The target is a putative transcriptional regulator from Pseudomonadota. Its binding site is a largely helical surface bordered by strands and loops, and the binder is a 118-residue nanobody.

Target sequence: MNTQKKADKHLSQSTDCDATCPVQRTAKILDGKWTTLIVRDLIGGKKRYSELQRSLVGISPRLLAARLRLLEQHGMVIRTAYPTIPPTTEYELTPYGHGLTEIIEAMARFGAGIKRV

Starting nanobody: EVQLVESGGGLVQAGGSLRLSCAASGFTDPIVGDGWYRQAPGKQRVVVASILDNGFTTYPDSVKGRFTISRDNAKNTVYLQMNSLKPEDTAVYYCAKTTEGEGHEVHWGQGTQVTVSS

The predicted pose of the binder on its target:
């Protein structure tokens, strides 16, 4: 089933965006404004939870945690917990997650152009 | 047993080149992404190259145009070609792999030293 559907989609160059659509697969990972900003912050290296919270002004702690959990579940981010008092948690993009870097950079370049208009 | 073994590090003069290799064995889960990271003295490790299972590559600006990641699936080996080396490239270089299995684990090599003399 997957092989037949994939071959037909490649041959037709269809505009239908089903489960095999590469753009849709990426969009599901980057769902919501906060997810792209979290990835942007992690491109330069690992960050503590508190650093992300300070950088992403306006995000609730609950939403930040939920977004980080989803990125972790998708394999984009790895979380490391240290047994400090209070506990310290750090986040880092995986080698897989760094595949998003150029996408985030392109969003920034395009967005900078909009502000000039 | 999962093993990642880096090789190819050493001492080189500025402007020179090195090729790092990362030989993998013992993986049972699919690999979805490979990366090279480096850690300079007193600094945290940072990515210098990434390649996904579909061949898509990314690089930070500091090395773009000088470093190239590649993969030979037949040899289960990932390479980092480093050209136009600068003293600030001096670091321990680690390869890392992301598996698709439960939890999306990241596996690290032991590291190989690269020293670039001025």
């Amino acid at each position: 089933m997957n092989t037949q559907k994939k071959a037909d989609k490649h041959l037709s160059q269809s505009t239908d965006c089903d489960a095999t659509c590469p753009v849709q697969r990426t969009a599901k990972i980057l769902d919501g404004k906060w997810t792209t900003l979290i990835v942007r912050d992690l491109i330069g290296g690992k960050k503590r939870y508190s650093e992300l919270q300070r950088s992403l002004v306006g995000i609730s702690p609950r939403l930040l945690a939920a977004r980080l959990r989803l990125l972790e579940q998708h394999g984009m981010v790895i979380r490391t917990a240290y047994p400090t008092i209070p506990p310290t948690t750090e986040y880092e993009l995986t080698p897989y997650g760094h595949g998003l870097t150029e996408i985030i950079e392109a969003m920034a370049r395009f967005g900078a152009g909009i502000k000039r208009v | 047993e999962v093993q990642l073994v880096e090789s190819g590090g050493g001492l080189v003069q500025a402007g020179g080149s090195l090729r790092l290799s990362c030989a993998a064995s013992g993986f049972t889960d699919p690999i979805v992404g490979d990366g090279w990271y480096r850690q300079a003295p007193g600094k945290q490790r940072v990515v210098v190259a990434s390649i996904l299972d579909n061949g898509f590559t990314t690089y930070p600006d500091s090395v773009k145009g000088r470093f190239t990641i590649s993969r030979d699936n037949a040899k289960n080996t990932v390479y980092l070609q480093m050209n136009s080396l600068k003293p600030e490239d001096t670091a321990v270089y680690y390869c890392a792999k992301t598996t698709e299995g439960e939890g999306h684990e990241v596996h690290w090599g032991q590291g190989t030293q690269v020293t670039v003399s001025s």

Numbering runs sequentially along each chain, with no antibody scheme, and residues belong to the binder unless marked as the target's. At the start, all three binding loops (CDR1, CDR2 and CDR3) and part of the framework gathered around the target helix bearing P95, Y96, H98 and G99. Every structure and outcome here was computed, and none was measured.

## Design 1: G35->Y + H104->N

The predicted effect of G35->Y + H104->N on binding was strongly unfavorable, so the start remained the running best. G35 in CDR1 had grazed target P95, while H104 in CDR3 had hydrogen-bonded to the backbone of target Q73 and rested against target H74 and G75. The variant could not be placed reliably, and the two mutations' effects could not be separated.

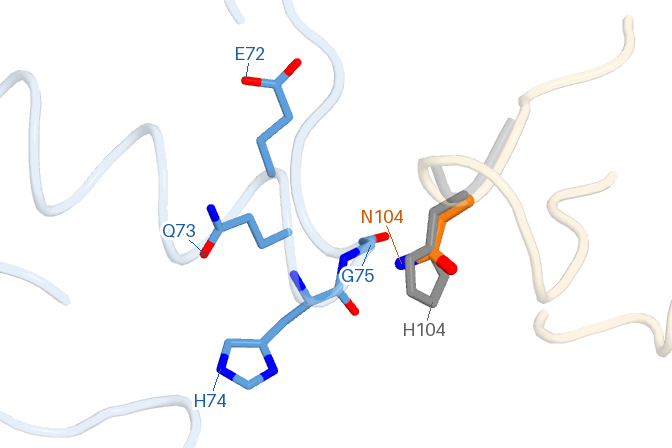
H104->N is laid onto the earlier design's pose near target Q73, H74 and G75, with the old side chain gray, the new one orange and target residues blue. Each close-up shows one of several predicted models, with close polar atoms joined by dashes; only those that persist from model to model count as bonds in the text.

## Design 2: G35->F

With G35->F alone, binding was expected to fall far below that of the running best. No dependable pose emerged. Glycine has only a hydrogen for a side chain, so an aromatic ring probably lacked room beside target P95, which would also fit the tyrosine in design 1.

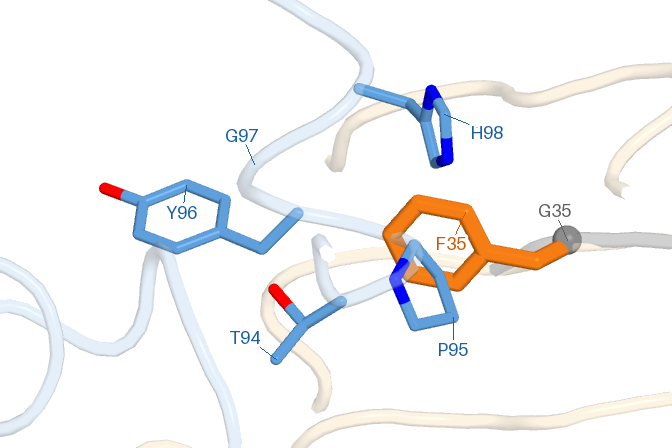
G35->F is laid onto the earlier design's pose beside target T94, P95 and Y96.

## Design 3: T58->S

As for T58->S, the binder ended up with better predicted binding and became the running best. In CDR2, serine kept threonine's hydrogen bond to the backbone of target H98 and its packing against target G99 and E102, and added a bond to the backbone of target E102. Framework D61 gained contacts with target E105 and a salt bridge to target R109, although H104 lost target Q73 and H74. Removing a methyl group may have let the binder settle differently against the helix.

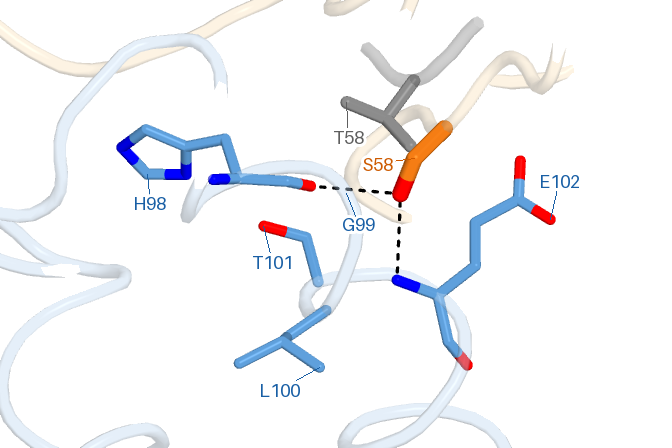
T58->S is shown with target H98, G99 and E102.

## Design 4: L52->Y

Here is what L52->Y did: it sharply lowered predicted affinity, and it was dropped. This CDR2 leucine had lain against target Y96 and G99 in the starting design. The tyrosine variant had no reliable pose, perhaps because its longer, rigid ring could not fit so close to the helix.

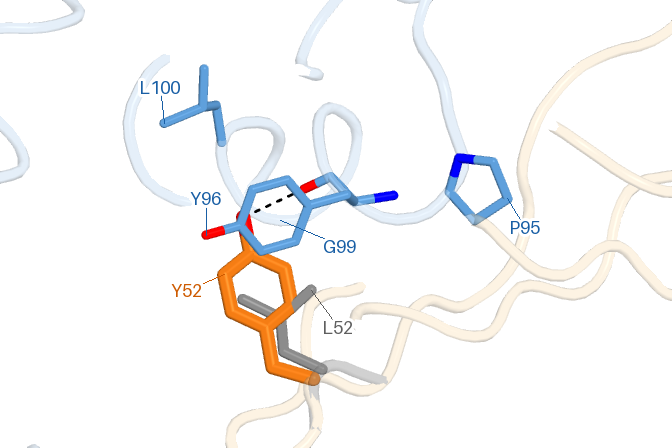
L52->Y is shown with target Y96 and G99.

## Design 5: D34->G + L52->Y

The modelled effect of D34->G + L52->Y was also strongly unfavorable, and neither was kept. D34 in CDR1 had only brushed target P95. Removing its side chain did not rescue the tyrosine, and the binder's placement again remained uncertain.

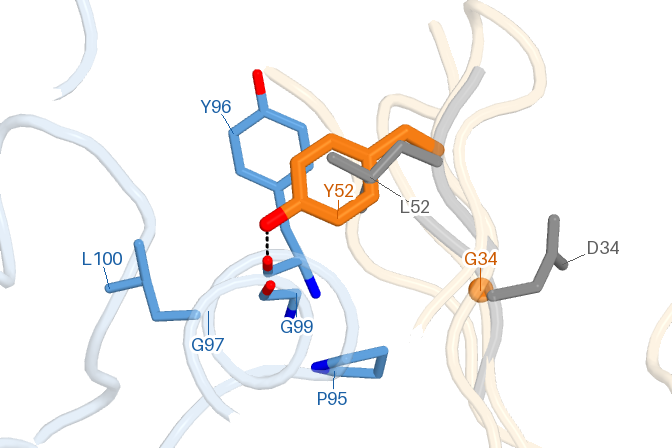
D34->G + L52->Y is shown with target P95, Y96 and G99.

## Design 6: L52->D

Once L52->D was introduced, binding was expected to drop steeply, leaving the running best in place. There was no trustworthy pose to inspect. Aspartate is no larger than leucine but is costly to shield from water, so position 52 seemed to need hydrophobicity as well as a suitable size.

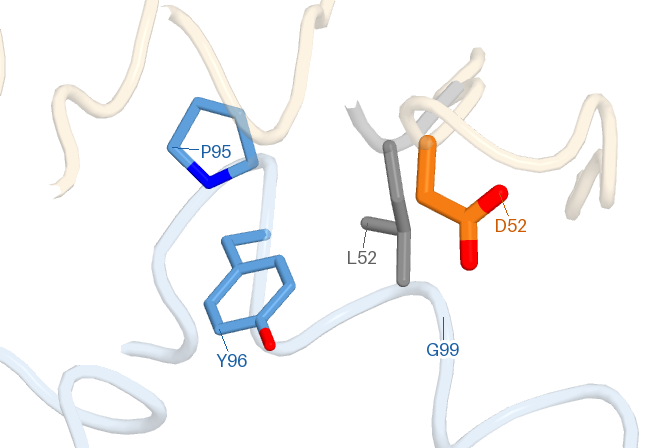
L52->D is shown with target P95, Y96 and G99.

## Design 7: E100->K + H104->Y

With E100->K + H104->Y, the binder was predicted to bind better, and both CDR3 mutations joined S58 in the running best. H104 had been resting only on target G75, whereas tyrosine reached target H74, G75 and Y96. Position 100 made no lasting contact with either charge. The larger ring was thus the more visible explanation, though a longer-range electrostatic effect could not be excluded.

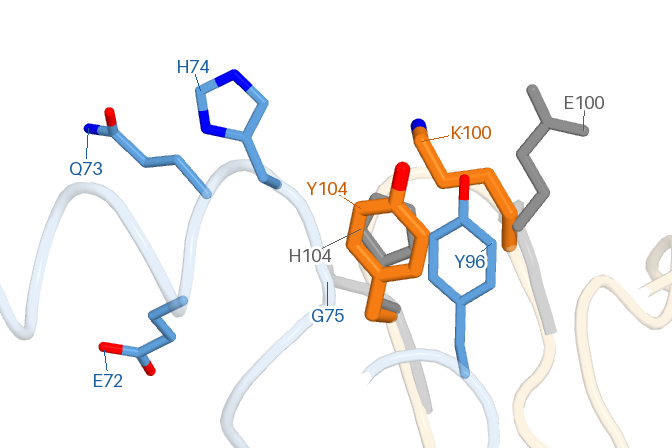
E100->K + H104->Y is shown with target H74, G75 and Y96.

## Design 8: G33->Y + T98->V

G33->Y + T98->V greatly lowered computed affinity and was set aside. G33 in CDR1 had skimmed target P95 and Y96. T98 in CDR3 had packed against target T94 and Y96 and hydrogen-bonded to the latter's backbone. Tyrosine might have crowded the helix, and valine lacks threonine's hydroxyl, but the paired change, which gave no credible pose, could not distinguish these causes.

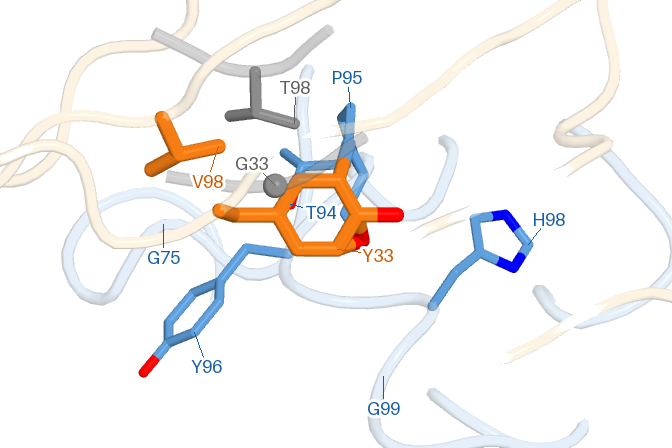
G33->Y + T98->V is shown with target T94, P95 and Y96.

## Design 9: G33->A

The predicted effect of G33->A was roughly neutral, so the running best stood. Alanine's methyl group made fuller contact with target P95 and Y96. Framework Q44 and V46 picked up target K46 and G44, respectively, while T98 lost target T94. A small side chain evidently fitted, but added contact did not amount to a better design.

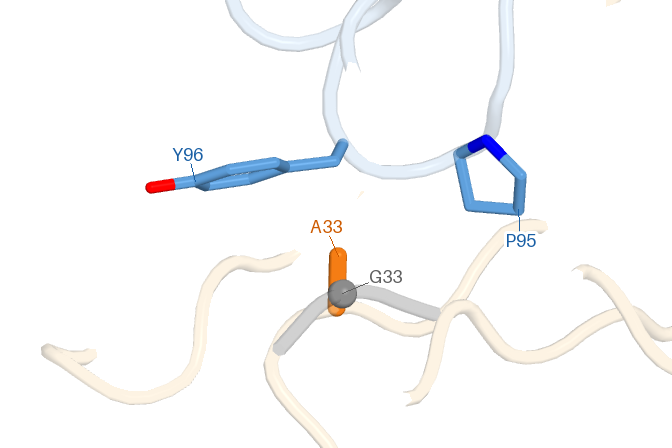
G33->A is shown with target P95 and Y96.

## Design 10: S50->R + A96->T

With S50->R + A96->T, binding was expected to decrease greatly, and the pair was discarded. S50 in CDR2 had hydrogen-bonded to the backbone of target H98 and G99, and the binder's A96 had lightly touched target P95. The variant found no convincing pose. Either the long arginine or the branched threonine could have overfilled its space.

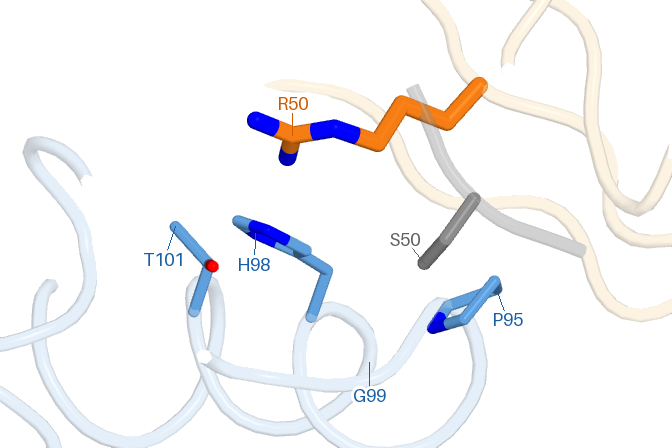
S50->R is shown with target P95, H98 and G99.

## Design 11: V32->F + Y104->T

As for V32->F + Y104->T, the binder was predicted to bind about as well as before, and neither was adopted. Phenylalanine in CDR1 leaned on target Y96 as valine had, while T104 retained only target G75. S50 traded its backbone bonds with target H98 and G99 for one with target P95. The new ring may have offset the lost one, or Y104 may have mattered less than its contacts suggested.

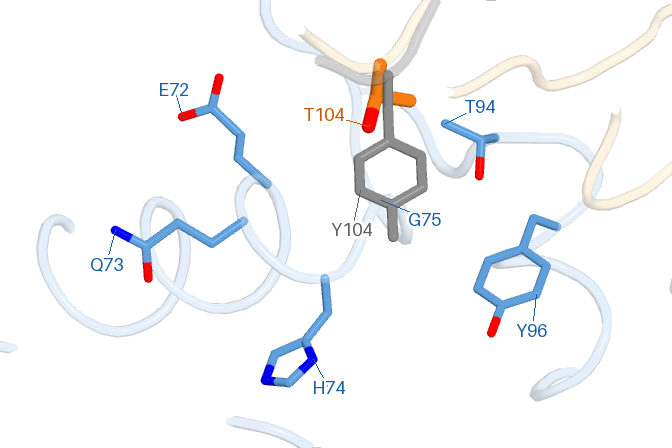
Y104->T is shown with target H74, G75 and Y96.

## Design 12: Y59->K + T98->F

Here is what Y59->K + T98->F did: it cut predicted affinity severely, and it was not kept. K59 in CDR2 preserved the hydrogen bond from its own backbone to target E102. F98 spread across target G75, I78, T94, P95 and Y96 but gave up threonine's hydrogen bond. Elsewhere, V32 lost target Y96, S50 its bond to target G99, and K64 its contact with target E102. The ring may have displaced its neighbors, although losing Y59 could also have contributed.

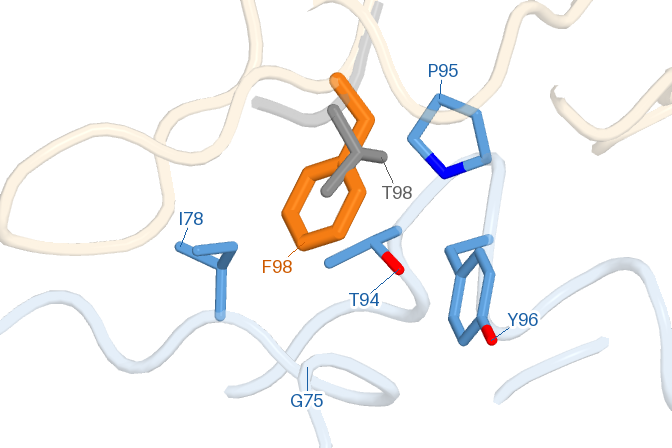
T98->F is shown with target G75, I78, T94, P95 and Y96.

## Design 13: S50->R + L52->Y

The computed effect of S50->R + L52->Y was strongly unfavorable, leaving the running best unchanged. The mutations enlarged two CDR2 residues that had met the helix, S50 at target H98 and G99 and L52 at target Y96. As in every earlier design with either mutation, no reliable pose resulted, consistent with crowding.

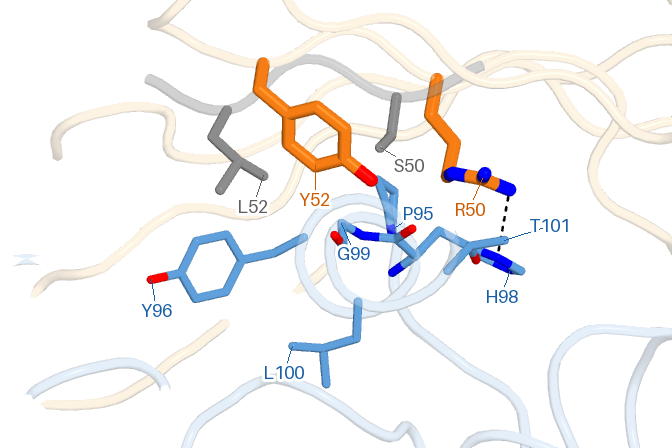
S50->R + L52->Y is shown with target Y96, H98 and G99.

## Design 14: D34->E + Y104->H

Once D34->E + Y104->H was introduced, binding was expected to decrease, so the running best was retained. Glutamate, like aspartate, scarcely reached target P95. Histidine kept target H74 and G75 but lost target Y96. Meanwhile, S50 lost its bond to target G99 and Q44 gained target K46. The shorter ring was a plausible cause, but it was not tested alone here.

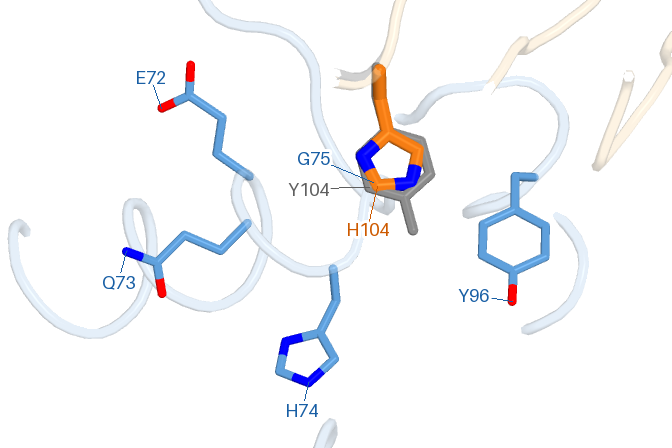
Y104->H is shown with target H74, G75 and Y96.

## Design 15: G33->A + F56->L

With G33->A + F56->L, the binder ended up with better modelled binding and became the running best. A33 again met target P95 and Y96, and L56 in CDR2 covered target G99 as phenylalanine had. Y104 gained target Q73, while Y37 and S50 lost contacts with target H98. Since G33->A alone had been neutral, the gain pointed to leucine, by itself or together with alanine. The contacts did not show why.

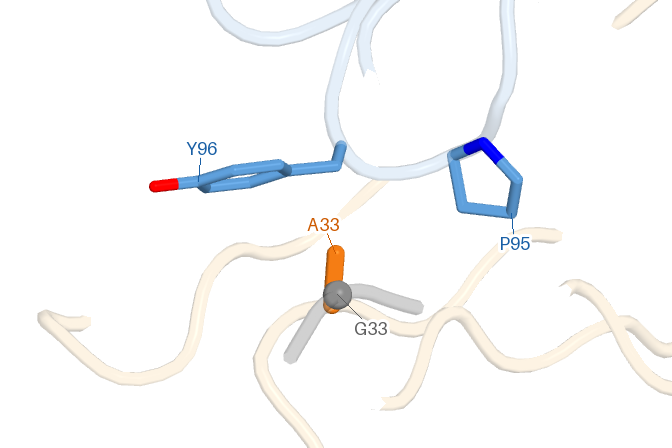
G33->A is shown beside target P95 and Y96.

## Design 16: G35->Y + S58->D

G35->Y + S58->D lowered predicted affinity drastically and was dropped. By now S58 only grazed target H98 and T101, while G35 still lay near target P95. The variant could not be positioned with confidence, like the others with a ring at 35. Aspartate might also have been repelled by target E102, but its share was unknown.

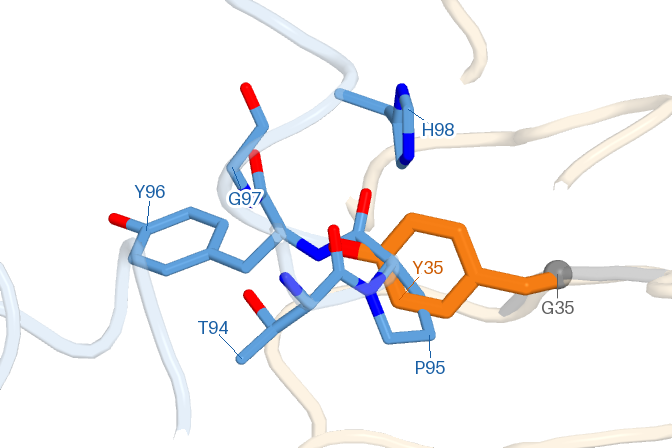
G35->Y is laid onto the earlier design's pose near target P95, Y96 and H98.

## Design 17: S50->D + L56->I

The predicted effect of S50->D + L56->I was unfavorable, and neither was carried forward. S50 had been lightly touching target P95, H98 and G99, and aspartate settled against target H98. Isoleucine, which branches nearer the backbone, lost leucine's steady contact with target G99. Either that loss or a partly buried charge could have been responsible.

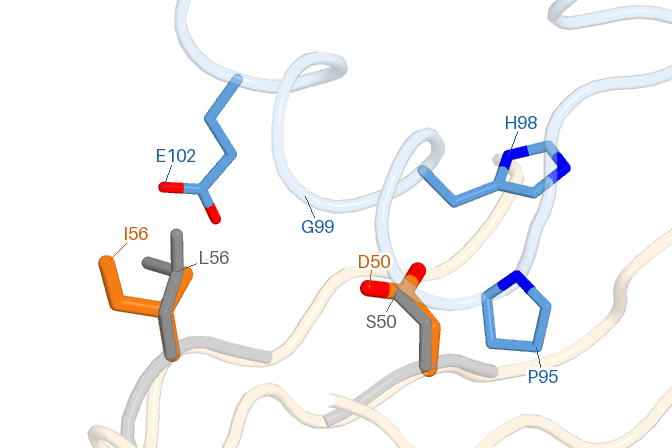
S50->D + L56->I is shown with target P95, H98 and G99.

## The overall best

Design 15 was the overall best, carrying G33->A + F56->L + T58->S + E100->K + H104->Y. It was predicted to bind far better than the start, with a confidently modelled interface.

Final nanobody: EVQLVESGGGLVQAGGSLRLSCAASGFTDPIVADGWYRQAPGKQRVVVASILDNGLTSYPDSVKGRFTISRDNAKNTVYLQMNSLKPEDTAVYYCAKTTKGEGYEVHWGQGTQVTVSS

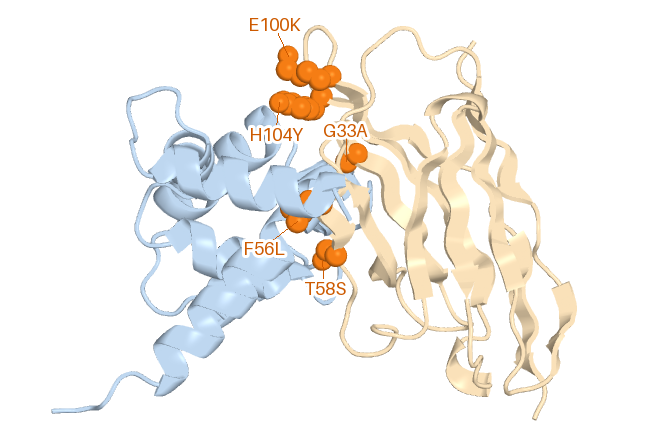
The final complex is shown with the target pale blue, the binder pale orange and side chains that differ from the start as orange spheres.

The predictions favored a close fit around the target helix from P95 to G99. V32, A33, L52, L56 and V106 supplied hydrophobic packing, and T98 hydrogen-bonded to the backbone of target Y96. Y104 spanned target Q73, H74, G75 and Y96, although threonine there was tolerated alongside F32. Framework residues that were never varied completed the interface: Y37 and Q44 bonded to the backbone of target L93 and K46, respectively, R45 paired with target E92, and V47 lay against target H98.

Next to the helix, the predictions preferred modest side chains: glycine at 35, glycine or alanine at 33, serine at 50 and 58, and leucine at 52 and 56. The clearest things to avoid were an aromatic ring at 35 and tyrosine or aspartate at 52. Tyrosine at 33, a charge at 50 and replacement of T98 were also disfavored, though only in designs that carried a second mutation.